# A nanobody against a bacterial phage tail protein

The target was a phage tail protein from bacteria, or possibly one domain of it. Its binding site spread across strands, loops and helices, mixing tyrosines with acidic residues and an arginine.

Target sequence: MSTKITIPQFAICINNHGYEDDLIVRMVYQVLPDEAATQSNYLRIVDETGEDYLYPAAFFIPIIVPNEAEQLLLNAA

Starting nanobody (VHH) sequence: QVQLVESGGGLVQPGRSLRLSCAASGYRLRKQFAAWYRQAPGKQRELVASIEHGEPPEYADSVKGRFTISRDNGKNTVYLQMNSLKPEDTAVYYCNVDLHRYWGQGTQVTVSS

The two are predicted to dock like this:
């Protein structure tokens, strides 16, 4: 029986040390589901390159966006 | 598509050295997690060495002091330098990135006199 896990859809970057080419502080990024990453304190982030990579979860704060913004953020990527 | 291509395996005598390479395409190694695993016949796959941003490399006790993991971001390649090889190091060695998500095809290392 799987445990229900609430995974954020979006997070704001608050730290980009060591990843300055791929993350911009104060930008909102899409978070993709990845149970193994979450268990290891990573988030799977669609970064500035448009591809997904794992980043330290502590570099982000999860946020909830209005429905109006959701599609625009996904399409702006 | 992400592809990992391992090379550098072979048959060598005990005490010799080999250098394994894992060239990535479609995935930027940069400062992300990367690791080498190995699997001997009849055994489970085990972690040999791993490297990630901001942390020293980690090694299995059985290889510490003999093996060195490194990477070259300009070549998008991860390496495993294997010195003082022993027969118990005989295995298929696998490159792994993205926390078990992507794996290479494996390269055979055989240490035998």
């Amino acid at each position: 029986m799987s445990t229900k896990i609430t995974i954020p859809q979006f997070a704001i970057c608050i730290n980009n040390h060591g990843y300055e080419d791929d993350l911009i502080v104060r930008m909102v990024y899409q978070v993709l589901p990845d149970e193994a990453a979450t268990q290891s304190n990573y988030l799977r982030i669609v970064d500035e390159t448009g591809e997904d990579y794992l980043y330290p979860a502590a570099f982000f704060i999860p946020i909830i966006v209005p429905n109006e913004a959701e599609q625009l953020l996904l399409n702006a990527a | 598509q992400v592809q990992l291509v391992e090379s550098g395996g072979g048959l060598v005598q005990p005490g010799r050295s080999l250098r394994l390479s894992c060239a990535a395409s479609g995935y930027r190694l940069r400062k992300q997690f990367a690791a080498w695993y190995r699997q001997a016949p009849g055994k489970q796959r085990e972690l040999v060495a791993s490297i990630e941003h901001g942390e020293p490399p980690e090694y299995a006790d059985s290889v510490k002091g003999r093996f060195t993991i490194s990477r070259d971001n300009g070549k998008n390649t991860v390496y495993l330098q294997m010195n003082s090889l022993k027969p118990e190091d005989t295995a298929v060695y696998y490159c792994n990135v993205d926390l078990h998500r992507y794996w290479g095809q494996g390269t055979q290392v055989t240490v035998s006199s």

Residues are numbered sequentially along each chain, without an antibody scheme. At the outset, the binder's CDR1 loop lay against target Y19, D22 and Y53, CDR2 reached target Y19 and Y42, and CDR3 met target R44, D52 and L54. All structures and binding changes came from computational predictions, and none was measured.

## Y27F/Q32H

Swapped into the starting design, Y27F/Q32H left predicted binding about the same. In CDR1, F27 rested against target Y53 as the tyrosine had. Binder H32 kept the glutamine's contact with target Y53, added Y19 and Y55, and hydrogen-bonded to the target's L54 backbone. However, binder R28 lost its salt bridges to target D22 and D47 and its backbone hydrogen bond to Y53. Gains and losses may have cancelled, and the start remained the working design.

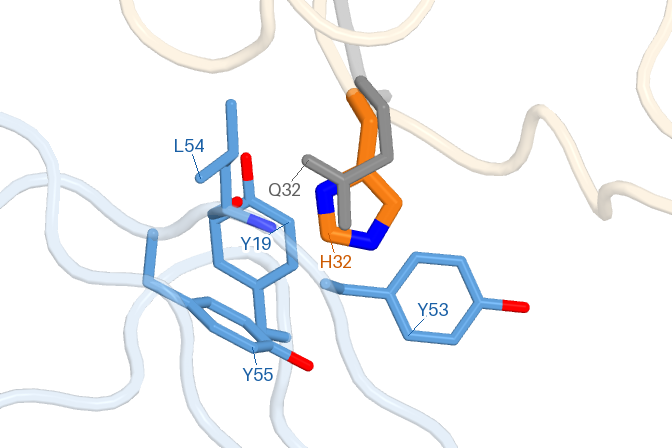
Q32H, with the old side chain in gray, the new one in orange, and target Y19, Y53, L54 and Y55 in blue. Dashes in these pictures mark polar contacts in a single prediction; the description keeps to bonds found in a majority of the models.

## R101M

R101M yielded a candidate predicted to grip the target less firmly than the working design. The CDR3 arginine had formed a salt bridge with target D52 while lying against target R44. Methionine removed the like-charge pairing, but the candidate could not be placed reliably, suggesting that the bridge outweighed any repulsion.

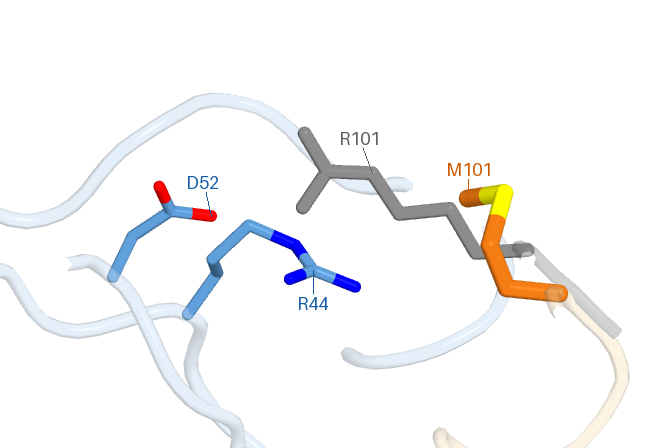
R101M beside target R44 and D52.

## E52Y/D98N

Introduced together, E52Y/D98N lowered the computed affinity. Binder E52 in CDR2 had hydrogen-bonded to target Y42, and binder D98 in CDR3 had paired with target R44. With both carboxylates gone, the binding arrangement was uncertain, and neither swap could be singled out.

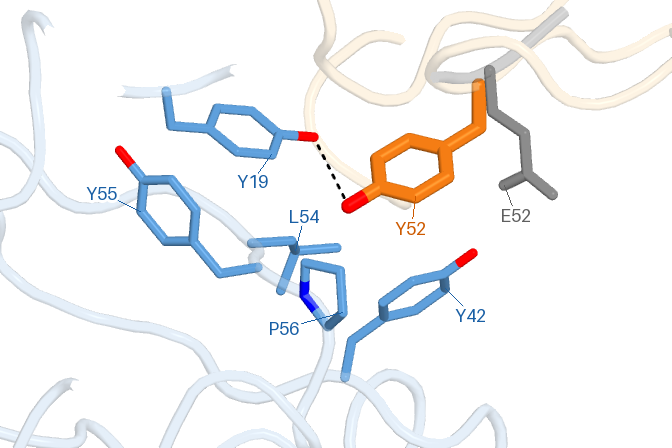
E52Y near target Y19, Y42 and P56.

## K31N

The K31N swap boosted predicted binding. The CDR1 lysine had simply leaned on target G18 and Y19. Asparagine stayed against Y19, hydrogen-bonded to the G18 backbone, and used its own backbone to bond to Y19. Binder R28 also gained a hydrogen bond to target Y55, and binder H53 reached target G18. A short, neutral side chain apparently let the two loops fit more closely. K31N entered the working design.

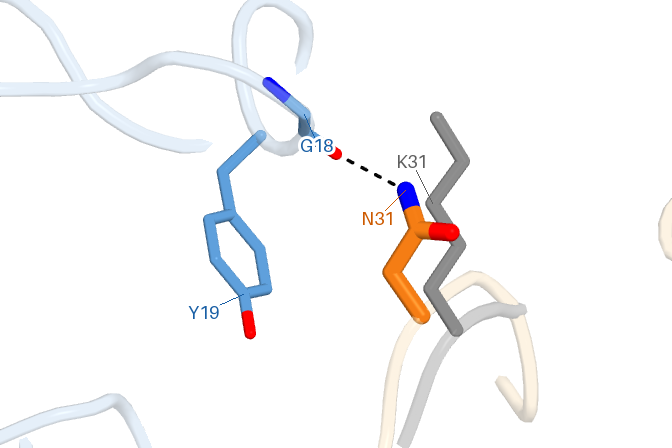
K31N beside target G18 and Y19.

## Y27H/L99P

Y27H/L99P produced a candidate expected to hold the target far less firmly. Binder Y27 had lain against target Y53, while L99 in CDR3 had covered target A37, Y42 and L54. No dependable pose emerged afterward. Proline restricts the backbone and lacks leucine's nonpolar reach, and histidine offers a smaller, more polar ring, so either could have contributed.

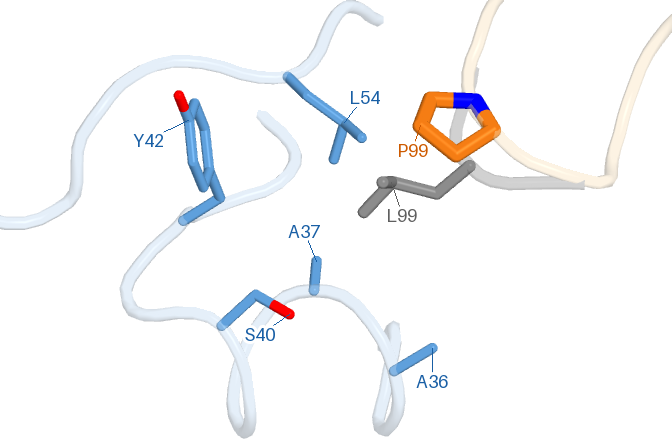
L99P among target A36, A37, S40, Y42 and L54.

## Y27S

On its own, Y27S severely compromised the modelled affinity. Serine removed the CDR1 ring that had met target Y53, and the complex could no longer be predicted with confidence. Since the earlier phenylalanine candidate had held its ground, the large aromatic ring probably mattered more than its hydroxyl.

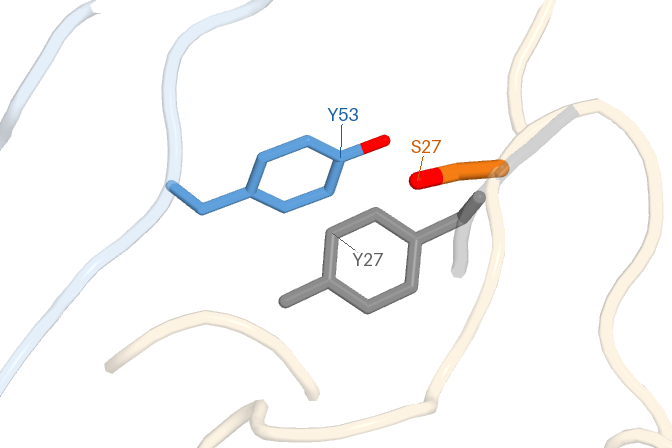
Y27S beside target Y53.

## E58K

Swapped into the working design, E58K strengthened predicted binding. Neither glutamate nor lysine at this CDR2 position touched the target consistently, so contacts did not explain the gain. Reversing the charge may have suited an acidic target at longer range. The swap was carried forward with K31N.

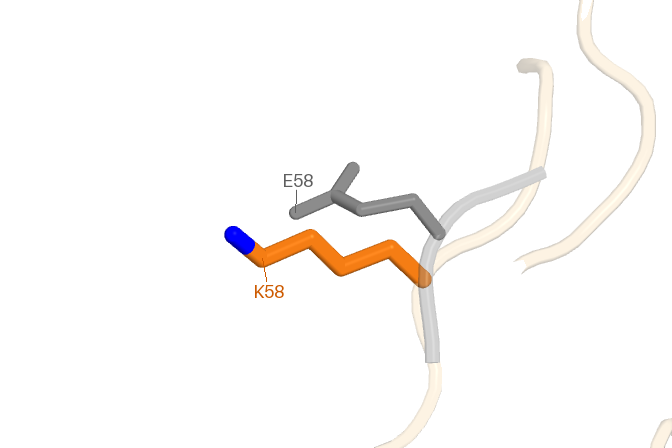
E58K, with no target residue close enough to be drawn.

## N31H

N31H gave a candidate with a weaker predicted grip than the working design. Histidine preserved the asparagine's hydrogen bonds to target G18 and Y19 and lay against both residues, while binder R28 gained a hydrogen bond to target T49. The contacts offered no clear reason for the decline, though the bulkier ring may have fitted less comfortably.

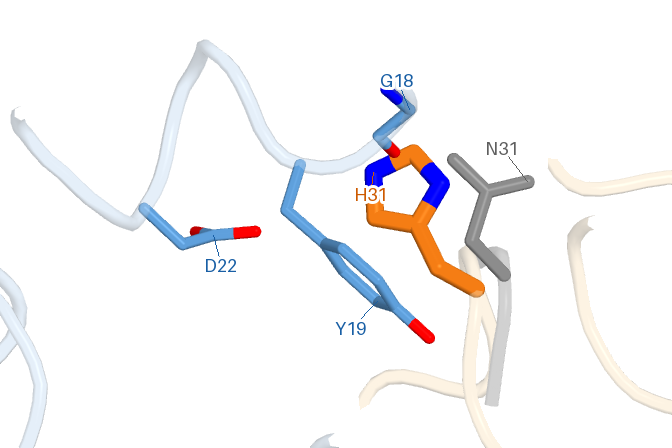
N31H near target G18, Y19 and D22.

## R101V

Introduced into CDR3, R101V reduced the computed affinity. Valine only grazed target R44 and could not replace the arginine's salt bridge to target D52. Binder H53 also shifted from target G18 to H17. As with methionine, losing the bridge seemed to cost more than relieving the like-charge pairing returned.

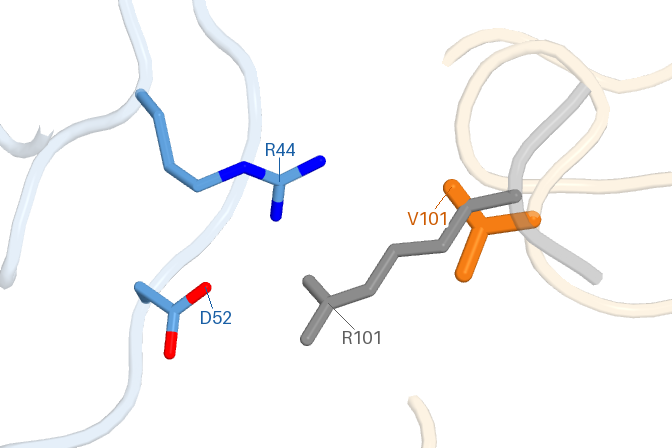
R101V beside target R44 and D52.

## R30H/D98Q

The R30H/D98Q swaps greatly impaired predicted binding. Binder R30 in CDR1 had formed salt bridges with target D21 and D22, and binder D98 with target R44. The largely neutral replacements left no trustworthy pose. Lost charge pairing was a plausible cause, although each swap's share was unknown.

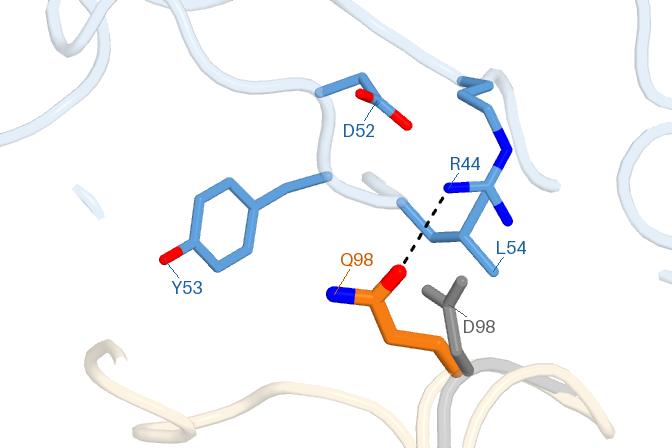
D98Q near target R44, D52, Y53 and L54.

## Q32M/G54L

Q32M/G54L yielded a candidate predicted to grip more firmly. In CDR1, glutamine had touched only target Y53, whereas methionine lay against Y19, Y53 and Y55. Its flexible, sulfur-containing chain is generally well suited to aromatic surroundings. In CDR2, the new leucine reached target H17, where glycine had made no lasting contact. Either addition could have helped, and both joined the working design.

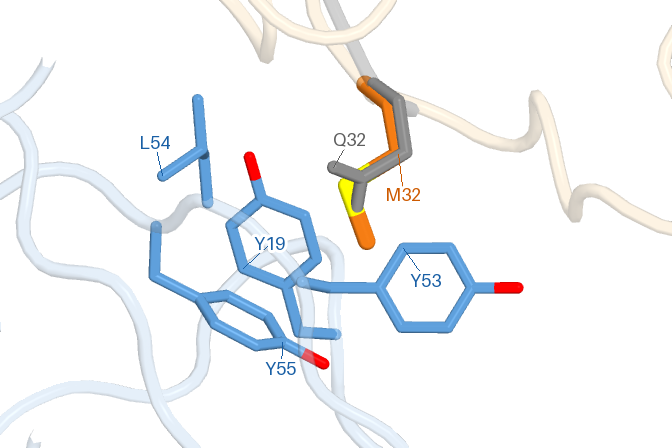
Q32M among target Y19, Y53, L54 and Y55.

## R28D/R101K

With R28D/R101K, the modelled affinity fell sharply. In CDR1, aspartate kept the backbone hydrogen bond and packing with target Y53, but lost the arginine's salt bridges to target D22 and D47 and its hydrogen bond to Y55. Binder R30 picked up contacts with target D22, D47 and Y53, evidently too little to compensate. In CDR3, lysine stayed near the like charge of target R44 without bridging to D52. Both swaps thus removed favorable charge pairs.

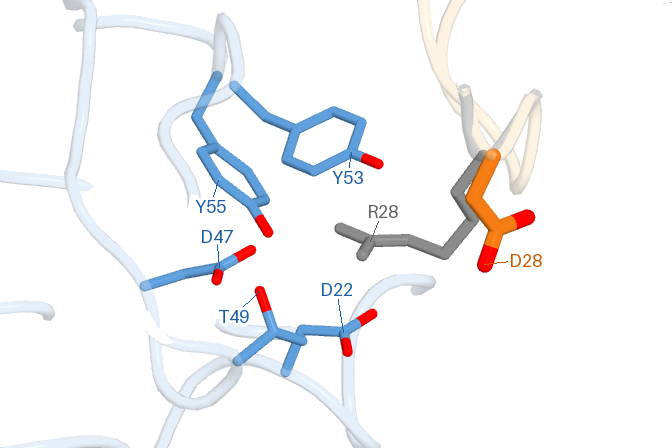
R28D near target D22, D47, Y53 and Y55.

## R28V/E52Y

Placed in the working design, R28V/E52Y severely weakened predicted binding. Valine retained the contacts with target Y53 but gave up those with D22, D47 and Y55. The new tyrosine exchanged a hydrogen bond to target Y42 for packing against Y42 and P56, and binder L99 lost touch with target A37. The result was consistent with a need for arginine at binder position 28, though neither candidate had changed it alone.

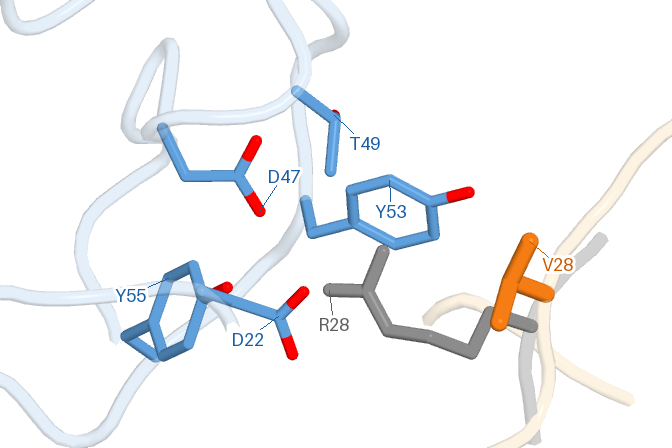
R28V near target D22, D47, Y53 and Y55.

## E52W

E52W made a candidate expected to hold the target less tightly. Tryptophan rested against target Y42 but lacked the glutamate's hydrogen bond to it. This isolated swap suggested that a hydrogen-bond acceptor served better here than aromatic bulk, in keeping with both E52Y candidates.

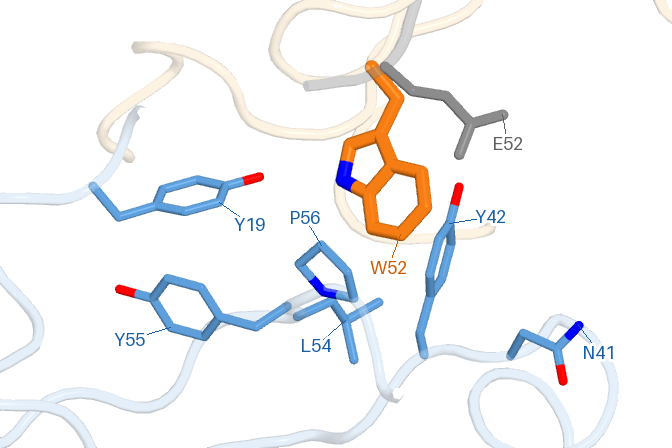
E52W near target Y19, N41, Y42 and P56.

## Y27V/N31T/H53W

Introduced together, Y27V/N31T/H53W gave a much lower computed affinity. The swaps removed the ring facing target Y53, replaced the asparagine bonded to target G18 and Y19, and enlarged the CDR2 residue lying against target Y19 and F59. The candidate's placement was too uncertain to assign new contacts. Losing the binder's Y27 ring was a likely contributor, given Y27S, but the effects could not be separated.

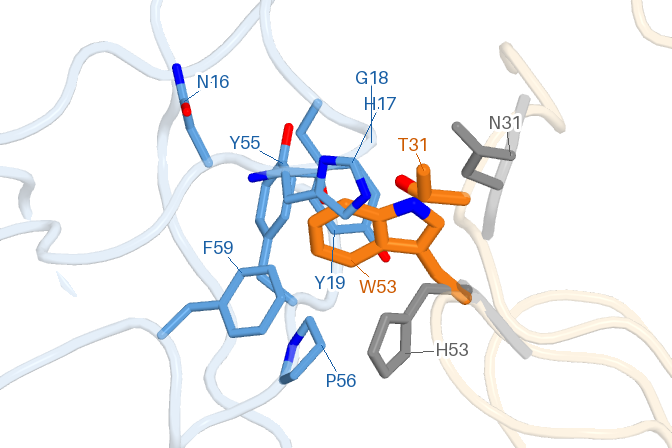
H53W and N31T laid onto the earlier design's pose, near target H17, G18, Y19 and F59.

## F33Y/E55V/H100G

The F33Y/E55V/H100G swaps enhanced predicted binding. Binder residue 33 in CDR1 only brushed target Y42 before and after, and binder positions 55 in CDR2 and 100 in CDR3 made no persistent contact in either form. Direct contacts therefore left the gain unexplained, although altered loop shape or one less negative charge might have contributed. All three swaps passed into the working design.

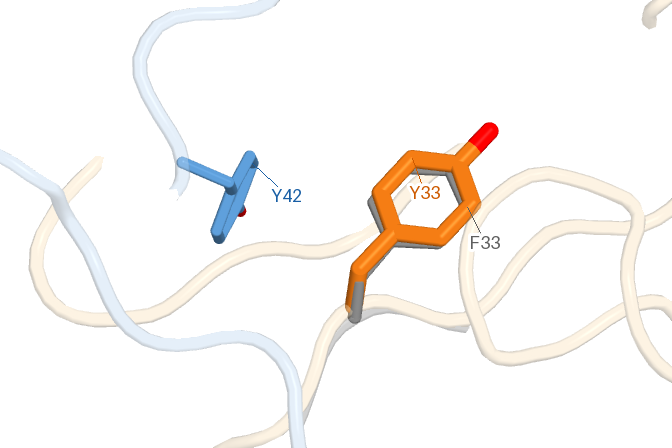
F33Y beside target Y42.

## Y27S/Y33L

Y27S/Y33L yielded a far looser predicted grip. CDR1 lost both the ring against target Y53 and the ring skimming target Y42, and no convincing pose remained. Y27S had already been very costly alone, so the candidate revealed little about leucine at binder position 33.

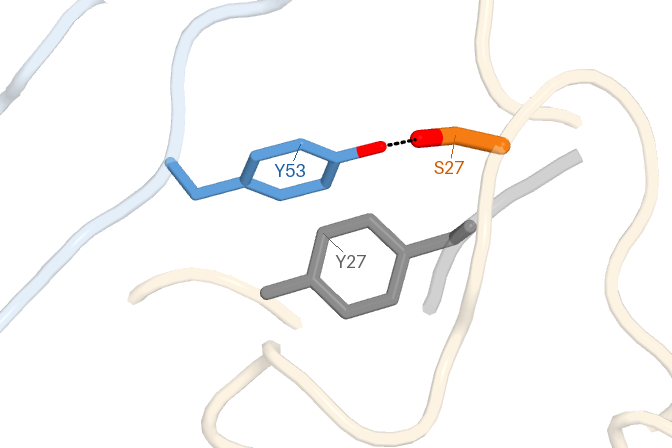
Y27S next to target Y53.

## N31M

Introduced into CDR1, N31M greatly reduced the expected affinity. Methionine kept the backbone hydrogen bond to target Y19 and touched Y19, Y53 and Y55, but the bond to the G18 backbone disappeared. Binder R28 lost its packing with target D22 and its hydrogen bond to Y55, and binder H53 parted from target F59. Binder M32 already lay against the same tyrosines, so a second methionine may have crowded its neighbors.

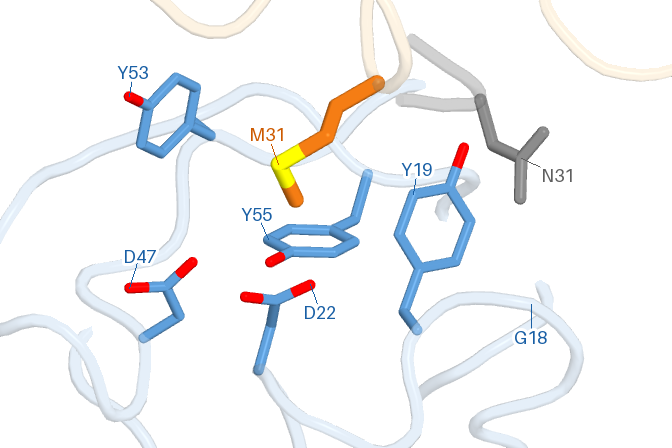
N31M among target G18, Y19, D22, Y53 and Y55.

## D98N

Swapped into the working design, D98N impaired predicted binding. Asparagine still lay against target L54, but the salt bridge to target R44 became a hydrogen bond. Because the two side chains are nearly the same shape, the loss pointed to the negative charge, consistent with both earlier candidates that removed it. The aspartate stayed.

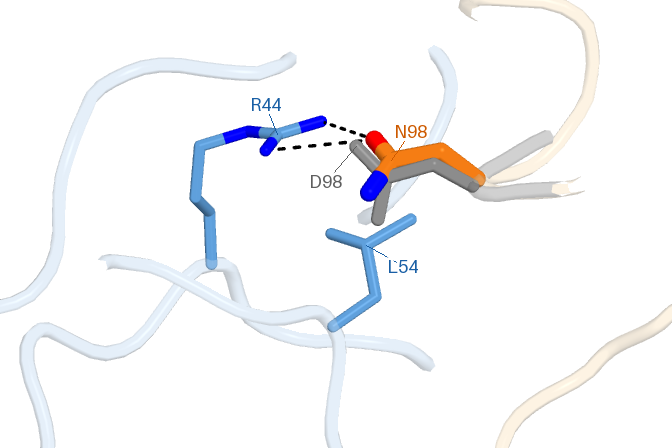
D98N beside target R44 and L54.

## The resulting design

The best design combined K31N/Q32M/F33Y/G54L/E55V/E58K/H100G. It was predicted to bind far better than the start, and its interface was modelled with confidence.

Final sequence: QVQLVESGGGLVQPGRSLRLSCAASGYRLRNMYAAWYRQAPGKQRELVASIEHLVPPKYADSVKGRFTISRDNGKNTVYLQMNSLKPEDTAVYYCNVDLGRYWGQGTQVTVSS

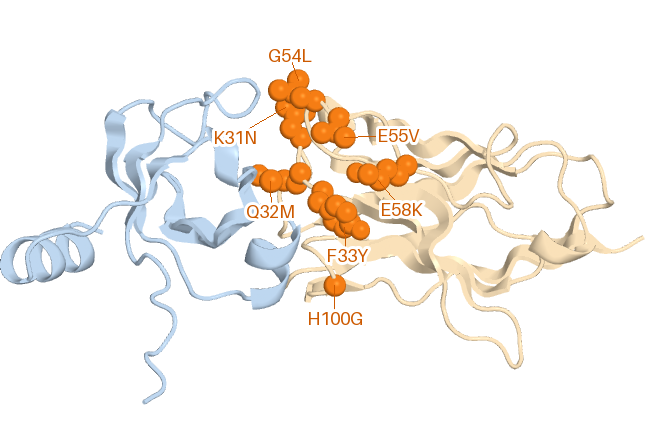
The whole final complex, with the target in pale blue, the binder in pale orange, and side chains that differ from the start as orange spheres.

## What the target wanted from a binder

In CDR1, the predictions favored a large aromatic ring at position 27 against target Y53, and arginine at 28 to pair with target D22 and D47. Asparagine fared best at binder position 31, hydrogen-bonded to the target's G18 and Y19. Methionine at binder position 32, among the target's tyrosines, was favored jointly with leucine at 54 against target H17.

In CDR2 and CDR3, the predictions favored glutamate at 52 for target Y42, aspartate at 98 for target R44, and arginine at 101 for target D52. Binder H53 and L99 supplied further packing, though neither was varied alone. At or beyond the edge of the interface, E58K and the F33Y/E55V/H100G combination also helped, perhaps partly by making the binder less negative.

The changes to avoid were those that removed the ring at binder position 27, broke charge pairs, or traded a hydrogen bond for nonpolar bulk. Added packing was favored in the predictions when the existing polar contacts survived it.